The target is Maintenance of carboxysome distribution protein A from Halothiobacillus neapolitanus.

Target sequence: MASNKAFTLAVANLKGGCGKTTISTNISAGLTQRGRVGLVDADPQGALKHWVDWGSKEADAQVPVLYSDHTDPVQNLKLAQPNHDFVVVDCPPSLDMAITCQLMIECDFILIPVLPSPLDLWASTQTIEMIESARKTNPKLKAALVLNQTEPRSAMTRAMQTTIERLGVPVLTTSVRRRAVYRNAVVEGVSVFQLGARGRSAADEINQILNEVIPS

Starting binder sequence: GAQPYINMLKDVIERVKAAKNDDEYADLLTEFLMIVLKPLKLNPGQDNTAAEAKFSELWQELERVYDEKLAQ

Folding the sequences together gives this model.
Amino acid sequence: MASNKAFTLAVANLKGGCGKTTISTNISAGLTQRGRVGLVDADPQGALKHWVDWGSKEADAQVPVLYSDHTDPVQNLKLAQPNHDFVVVDCPPSLDMAITCQLMIECDFILIPVLPSPLDLWASTQTIEMIESARKTNPKLKAALVLNQTEPRSAMTRAMQTTIERLGVPVLTTSVRRRAVYRNAVVEGVSVFQLGARGRSAADEINQILNEVIPS
Amino acid sequence: GAQPYINMLKDVIERVKAAKNDDEYADLLTEFLMIVLKPLKLNPGQDNTAAEAKFSELWQELERVYDEKLAQ
């Protein structure tokens, strides 16, 4: 069968401040090692354009192709999908709920970053409800939480994971740890994959996340 | 009201002071999270702004108490 549509992954949380853009950027960078990647920036402010363009100045680097025309993110997604092996969608919390749902209908997987705190976990339930609504039209849609900015001590991670399990919500085994290198990569306009040895532990956990999300 | 949940959370914070290891702390954190999330899940769509603010305050206190134990 010749129906070749990009595997489409959205990074979404209806609550801001959860580290979504950092995860979108590094997930996109990690996927360039596996194929051609389109990155749809659905944020009307276009902040991702400034970061990604700066990091793509190296002419020989394989980088994601940015789709950042904020007037129609659903159209941008549909333009990207036939031209890439993977498409990542960065869904800002400010995006209209109907448009967010339309984007989710076109996705294979929704990754939901959650900070390790009670209110951030609570806020993720609203995102999950929207995903369940999108599943009425897109029954193949999968989703999972990923804990972000976790501390080295595992007690909080274990408590969050136990709580999430009791709520019946899928969660990735791999978390994104709080690391200065993620912040430094943003300042330098690159991904953790471009930082050599400094970025290796961060790149490894992003690759582990990709192994959990991308079908074999 | 929220006061019975606030009282339960304060009790959890006091028990953190007696926690002996990370496993006991993880259990108490789980109990805290379940107490916070249960009323919010049972009453979706209600304005919980005041309760969320108080729960956030109590969470910050729990983190401070735990950090002080780790420093000992």

All structures and outcomes here are computed rather than measured, with each effect judged by comparing predicted interfaces.

What happens when the binder takes A26L, M34Q and K41V in helix 2 and W59Y in helix 3? The mutant ranks lower than the starting design, which remains the template, the best design so far. Leu26 reaches beyond the target's Ala155 to Arg158 and Ala159, but Gln34 loses methionine's packing against target Arg166. Tyr59 meets target Pro118 and Met156 with a smaller ring, and Val41 only grazes the target. Thinner hydrophobic packing at 34 and 59 may be the cost.

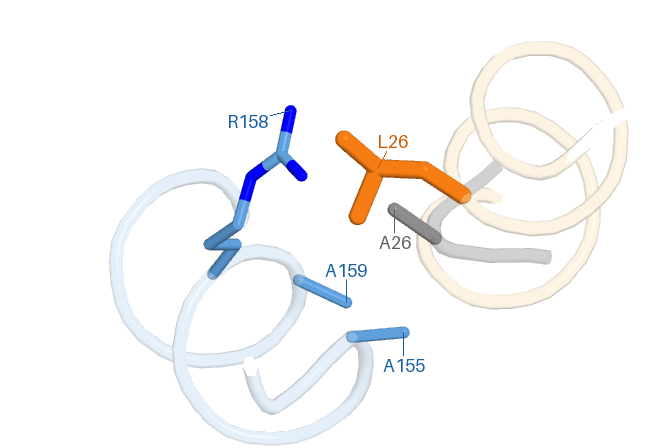
A26L, with the old side chain gray, the new one orange, and target Ala155, Arg158 and Ala159 blue. In every panel, a dashed line is a polar contact in that particular model; the text goes by what most predictions agree on, which may be fewer bonds.

How do A26E and S56A fare together? They rank slightly higher, and this mutant becomes the template. Where Ala26 rested on target Ala155, Glu26 lies against Arg158 and Ala159 and forms a salt bridge with the arginine. In helix 3, Ala56 settles onto target Leu119, which serine hardly reached. Either the charge pair or the nonpolar contact could outweigh the loss of binder Asp22's backbone hydrogen bond to Arg158.

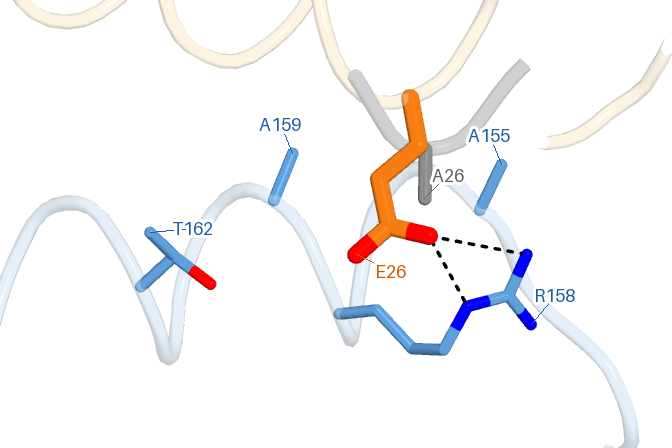
A26E beside target Ala155, Arg158, Ala159 and Thr162.

What comes of combining A18K, L33I and K41Y? The mutant ranks higher, and all three changes are carried forward. Tyr41 packs against target Trp122, whereas lysine only brushed Leu167. Ile33 keeps leucine's place among target Pro118, Ala159, Met160 and Thr163, and Lys18 in helix 1 has no stable target contact. The aromatic pairing is a plausible contributor, though its effect is not isolated.

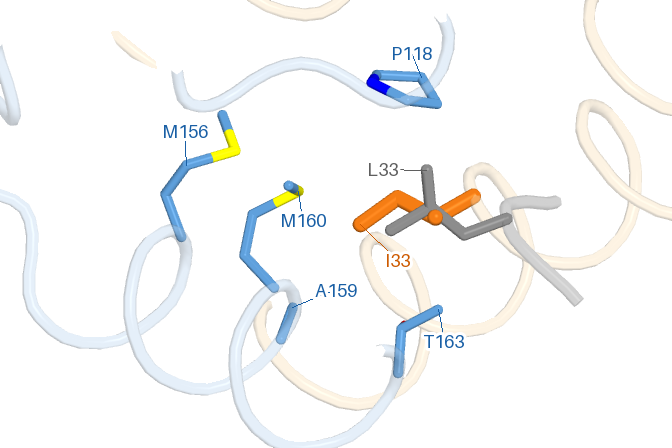
L33I among target Pro118, Met156, Ala159, Met160 and Thr163.

What does E24Q do alone? It ranks lower, so the template stands. This helix 2 position has no lasting contact with the target as either acid or amide. Elsewhere, binder Tyr66 leaves target Ala155 and Met156 while binder Leu37 gains Leu121, but nothing at the changed site explains the drop.

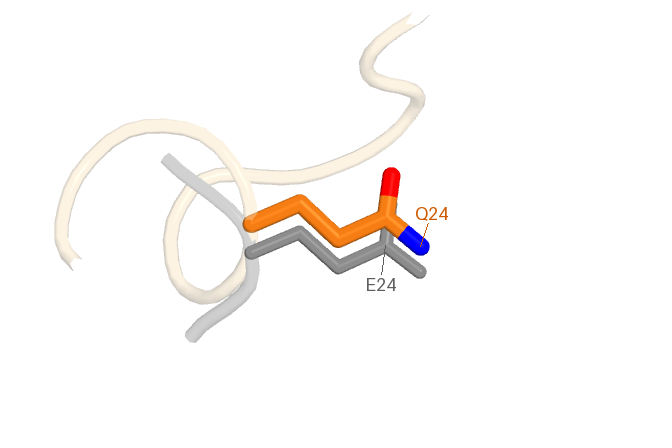
E24Q, with no target residue near enough to draw.

Where do I33R, Y41K, A56E and D67Y place the design? They place it lower than the template. Arg33 hydrogen-bonds to the backbone of target Pro116 but brings a charge into a largely nonpolar pocket. Lys41 trades target Trp122 for Leu167, and Tyr67 in helix 3 exchanges a salt bridge with target Arg153 for contacts with Glu151 and Met156. Glu56 adds a hydrogen bond to target Ser117. The new bonds may not repay the cost of burying a charge.

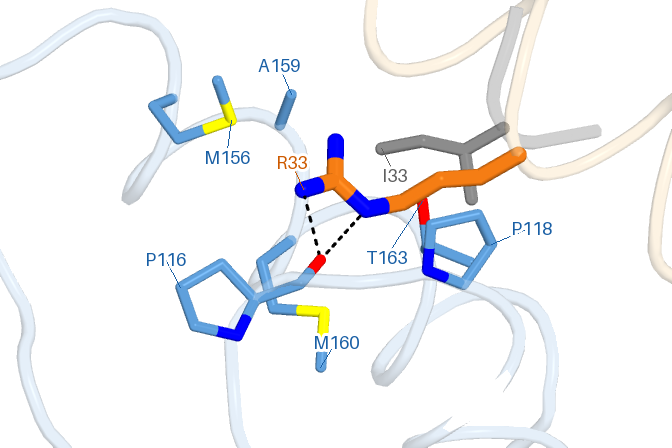
I33R with target Pro116, Pro118, Met160 and Thr163.

How does a mutant carrying L37F, D67Y and L70D compare? It ranks far lower. Phe37 in helix 2 spreads from target Trp122 to Leu121 and Leu167, yet binder Val36 and Glu52 lose their packing, perhaps displaced by the bulkier ring. In helix 3, Asp67's salt bridge and Leu70's packing with target Arg153 both disappear. A residue can touch more of the target while the design as a whole suffers.

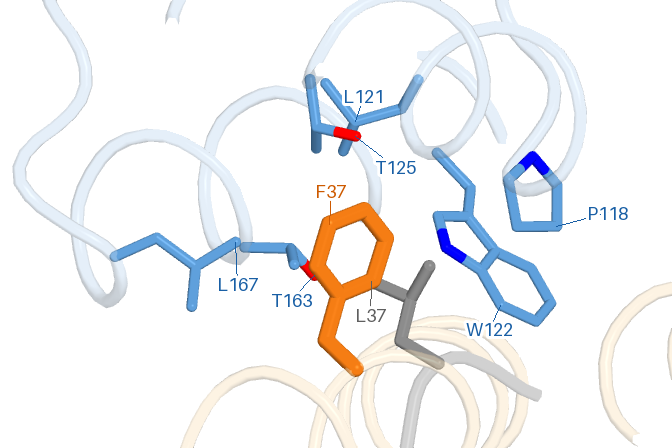
L37F near target Leu121, Trp122 and Leu167.

What is the effect of P44K, in the loop after helix 2? The mutant ranks higher and takes over as the template. Proline had no stable contact, whereas Lys44 lies along target Trp122 and forms a salt bridge with Glu129. This single change earns the credit, probably because lysine offers both a hydrocarbon stem for the ring and a positive tip for the acid.

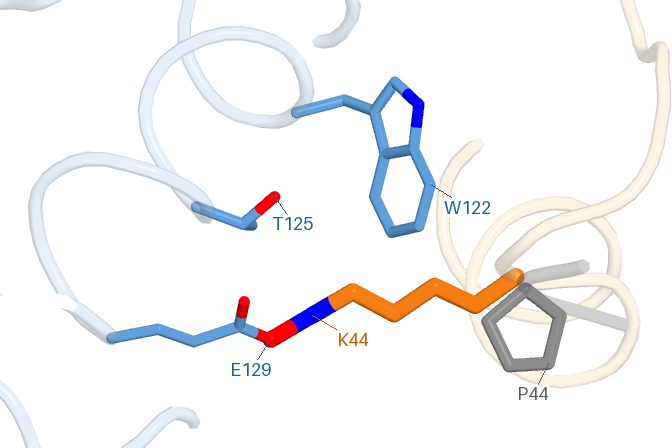
P44K beside target Trp122, Thr125 and Glu129.

What follows from T30Q, V36F and E52F? The design drops far lower in the ranking. Gln30 packs against target Ala159 and Thr162, which threonine only skimmed. Phe36 and Phe52 keep their predecessors' contacts with target Pro118 and Leu119, respectively, and both reach Trp122. Meanwhile binder Tyr41 and Lys44 lose that tryptophan, and the bridge to target Glu129 breaks. The new rings seem to crowd out more useful partners.

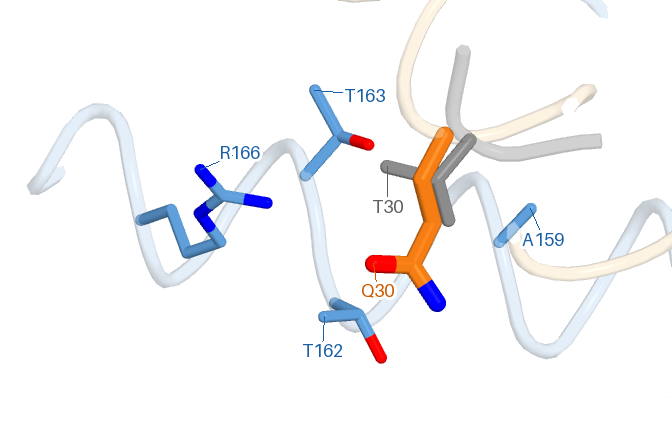
T30Q with target Ala159, Thr162, Thr163 and Arg166.

Do Q3E, E26T, Y41K and D67R move the ranking? It stays about level, and the template is kept. Thr26 replaces the salt bridge to target Arg158 with a hydrogen bond. Lys41 packs against target Trp122 as tyrosine did, although binder Lys44 slips off the ring. Position 3 stays clear of the target, and Arg67 merely grazes it. In this setting, neither an acid at 26 nor a ring at 41 appears essential.

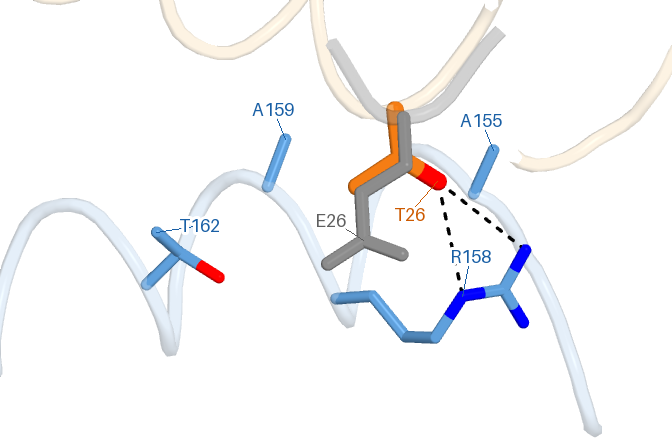
E26T next to target Ala155, Arg158, Ala159 and Thr162.

What if helix 3 receives A56F, W59S and L70D? This mutant ranks far lower. Trp59 covered target Ser117, Pro118 and Met156, while serine scarcely reaches Pro118. Phe56 packs more fully against target Leu119 than alanine did, and position 70 has no stable contact before or after. The gap left by tryptophan is the likeliest cause.

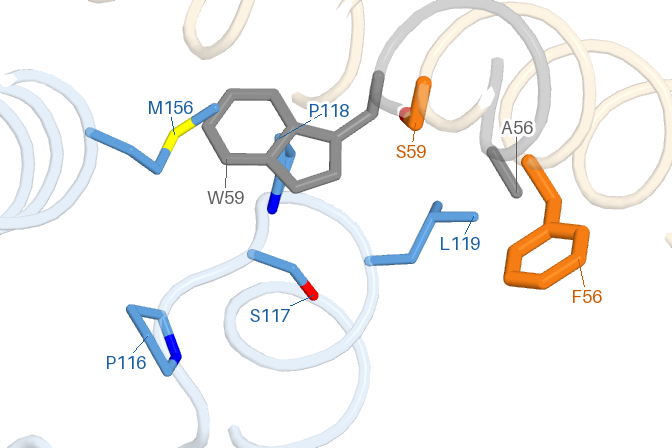
W59S and A56F with target Ser117, Pro118, Leu119 and Met156.

How does E24Q behave on the present template? It ranks about the same and is not adopted. Residue 24 still sits away from the target, while binder Tyr41 picks up target Leu167 and binder Tyr66 lets go of Ala155. The same change ranked lower earlier, so its effect may depend on the surrounding sequence or reflect variation between predictions.

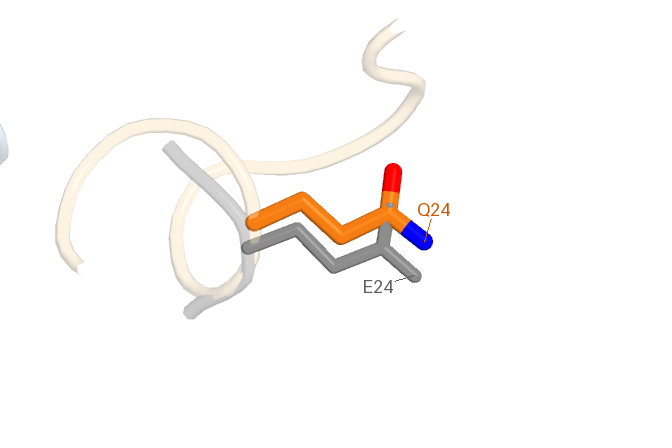
E24Q, with no target residue within drawing range.

And if E24Q comes with V16F, P39Y and Q46E? The mutant ranks higher, and all four changes enter the template. None of these positions, spread over helix 1, helix 2 and the following loop, holds a target contact before or after. Elsewhere, binder Phe32 gains target Pro118 and binder Glu63 gains Arg153. Replacing a proline within a helix could adjust the binder's shape, but the contacts do not reveal which change matters.

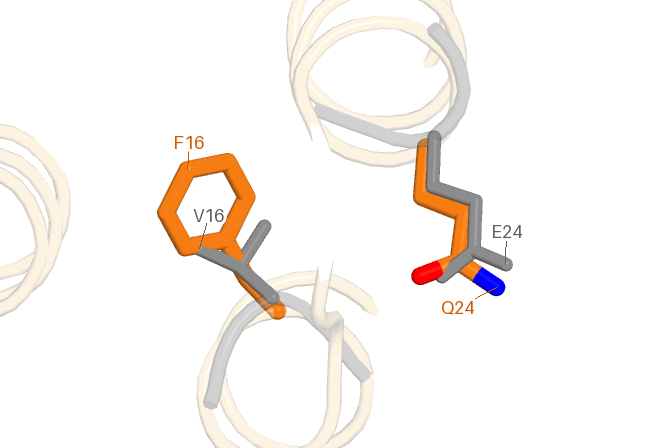
V16F and E24Q, with no target residue close enough to show.

What does I33M do in helix 2? The ranking is essentially unchanged, and isoleucine stays. Methionine touches the same target residues, Pro118, Ala159, Met160 and Thr163. Since leucine also occupied this pocket, it seems to accept nonpolar side chains of similar size and different shape.

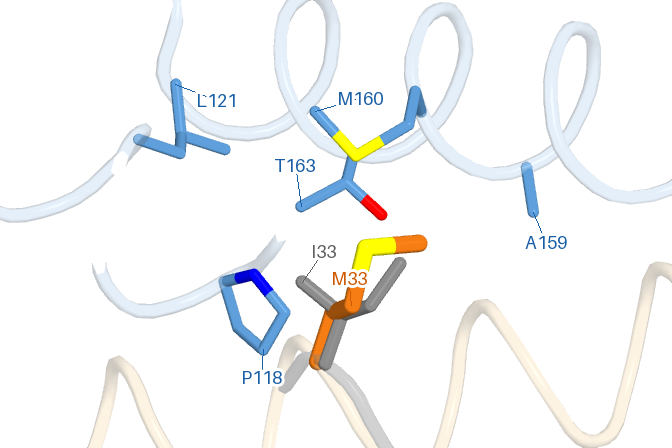
I33M among target Pro118, Ala159, Met160 and Thr163.

How do L29M, W59G and D67E turn out? Together they rank lower. Met29 preserves leucine's packing against target Ala155 and Met156, but Gly59 has no side chain to cover Ser117, Pro118 and Met156. Glu67 keeps aspartate's charge yet loses the salt bridge to target Arg153, as does binder Glu63. Both the missing ring and the broken charge pairs probably contribute.

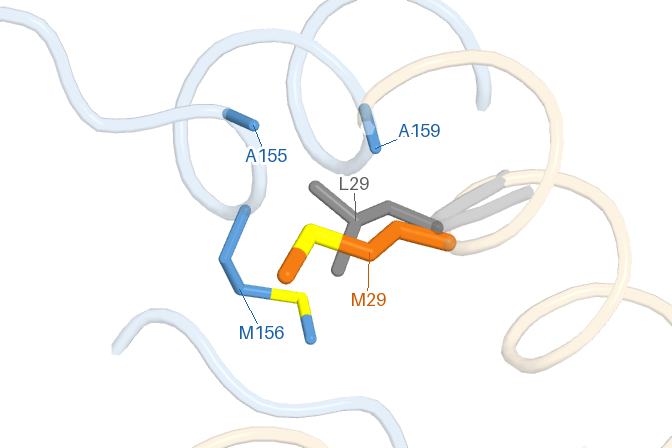
L29M beside target Ala155, Met156 and Ala159.

What is the result of E26W, I33Q and E63Q? The mutant comes in lower than the template. Trp26 hydrogen-bonds to target Thr162 but cannot form a salt bridge with Arg158, and neutral Gln63 gives up the bridge to Arg153. Gln33 hydrogen-bonds to target Thr163 while losing Ala159 and Met160. These hydrogen bonds look like a poor exchange for charge pairing and nonpolar packing.

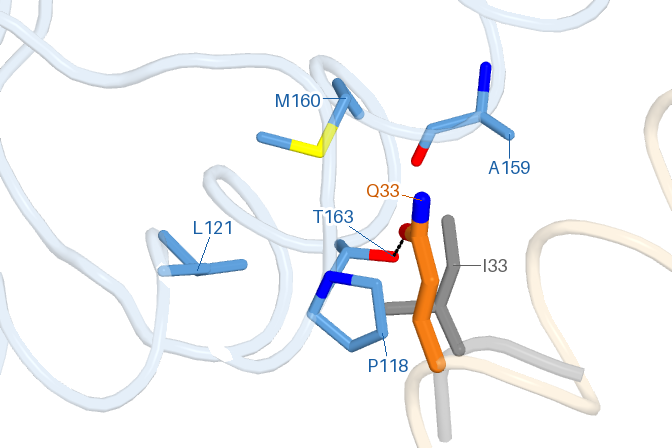
I33Q with target Pro118, Ala159, Met160 and Thr163.

Where does I33K land by itself? It ranks lower. Like arginine before it, Lys33 reaches the backbone of target Pro116, and it gives up isoleucine's packing against Ala159 and Met160. Here the drop traces to one change, supporting the inference that this pocket prefers a nonpolar occupant even when a charged one finds a hydrogen bond.

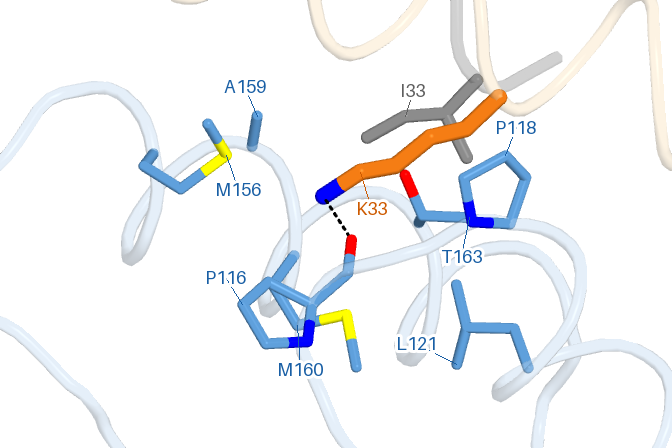
I33K near target Pro116, Pro118, Ala159, Met160 and Thr163.

What do E26T, M34R, A51P and A56E add up to? The mutant ranks roughly even with the template and does not replace it. Thr26 again swaps the salt bridge to target Arg158 for a hydrogen bond, and binder Asp22 now pairs with that arginine, possibly compensating. Positions 34, 51 and 56 have little or no target contact before or after, which may explain their tolerance.

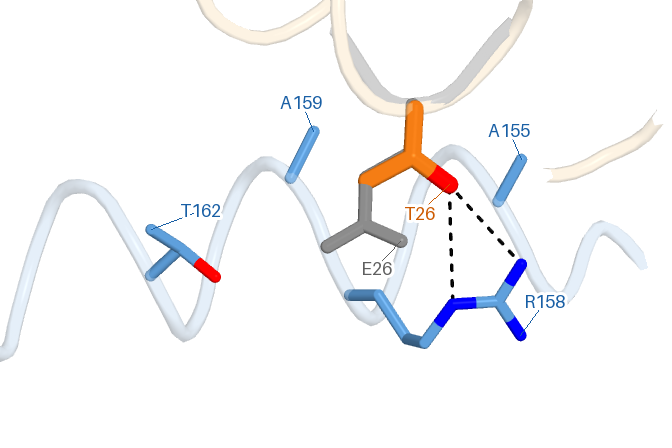
E26T alongside target Ala155, Arg158, Ala159 and Thr162.

How does the design respond to T30L, Y41M, D67Q and L70M? It ranks lower. Leu30 packs against target Thr162 and Thr163, where threonine made little contact, and Met41 stays on Trp122. However, Gln67 and Met70 both release target Arg153, and binder Glu63 loses its packing there too. That loosening, along with binder Lys44 leaving Trp122, may outweigh the new packing.

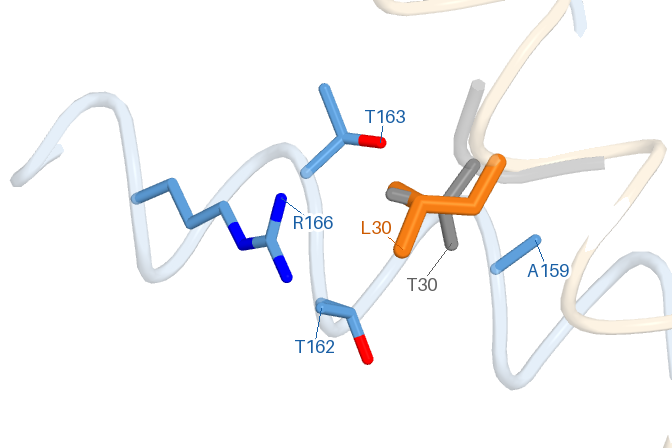
T30L with target Ala159, Thr162, Thr163 and Arg166.

The best design overall carries V16F, A18K, E24Q, A26E, L33I, P39Y, K41Y, P44K, Q46E and S56A. It ranks far higher than the start, and its interface is predicted with confidence.

Final binder sequence: GAQPYINMLKDVIERFKKAKNDDQYEDLLTEFIMIVLKYLYLNKGEDNTAAEAKFAELWQELERVYDEKLAQ

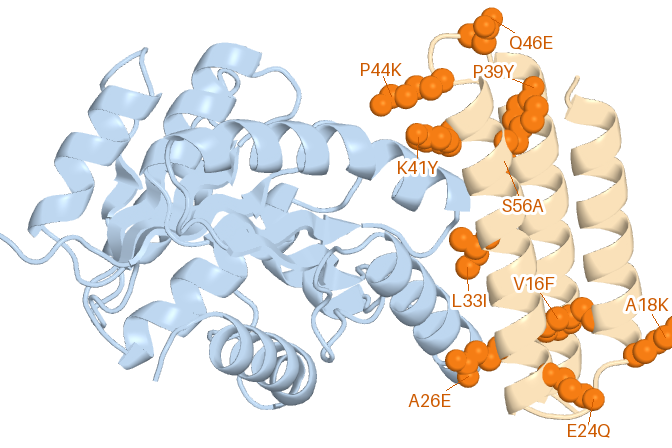
The final complex, with the target pale blue, the binder pale orange, and side chains that differ from the start as orange spheres.

Against this target, the predictions favor a nonpolar core flanked by charge pairs. Binder position 33 needs a medium-sized hydrophobic side chain, such as isoleucine or methionine, for the pocket formed by target Pro118, Ala159, Met160 and Thr163. Binder Trp59 covers target Ser117, Pro118 and Met156, and every mutant replacing it ranks lower, though always with other changes present. Binder Leu29, Phe32 and Val36 extend this core, while Leu37, Leu40 and Tyr41 gather around target Trp122.

Around that core, the predictions favor lysine at binder position 44 for target Trp122 and Glu129, and glutamate or threonine at 26 for target Arg158. They also appear to favor keeping binder Glu63, Tyr66, Asp67 and Leu70 around target Arg153. The things to avoid are charged or polar residues at 33 and, on the evidence of combined changes, a smaller residue at 59, added phenylalanines crowding Trp122 from 36, 37 or 52, and changes that pull helix 3 away from Arg153.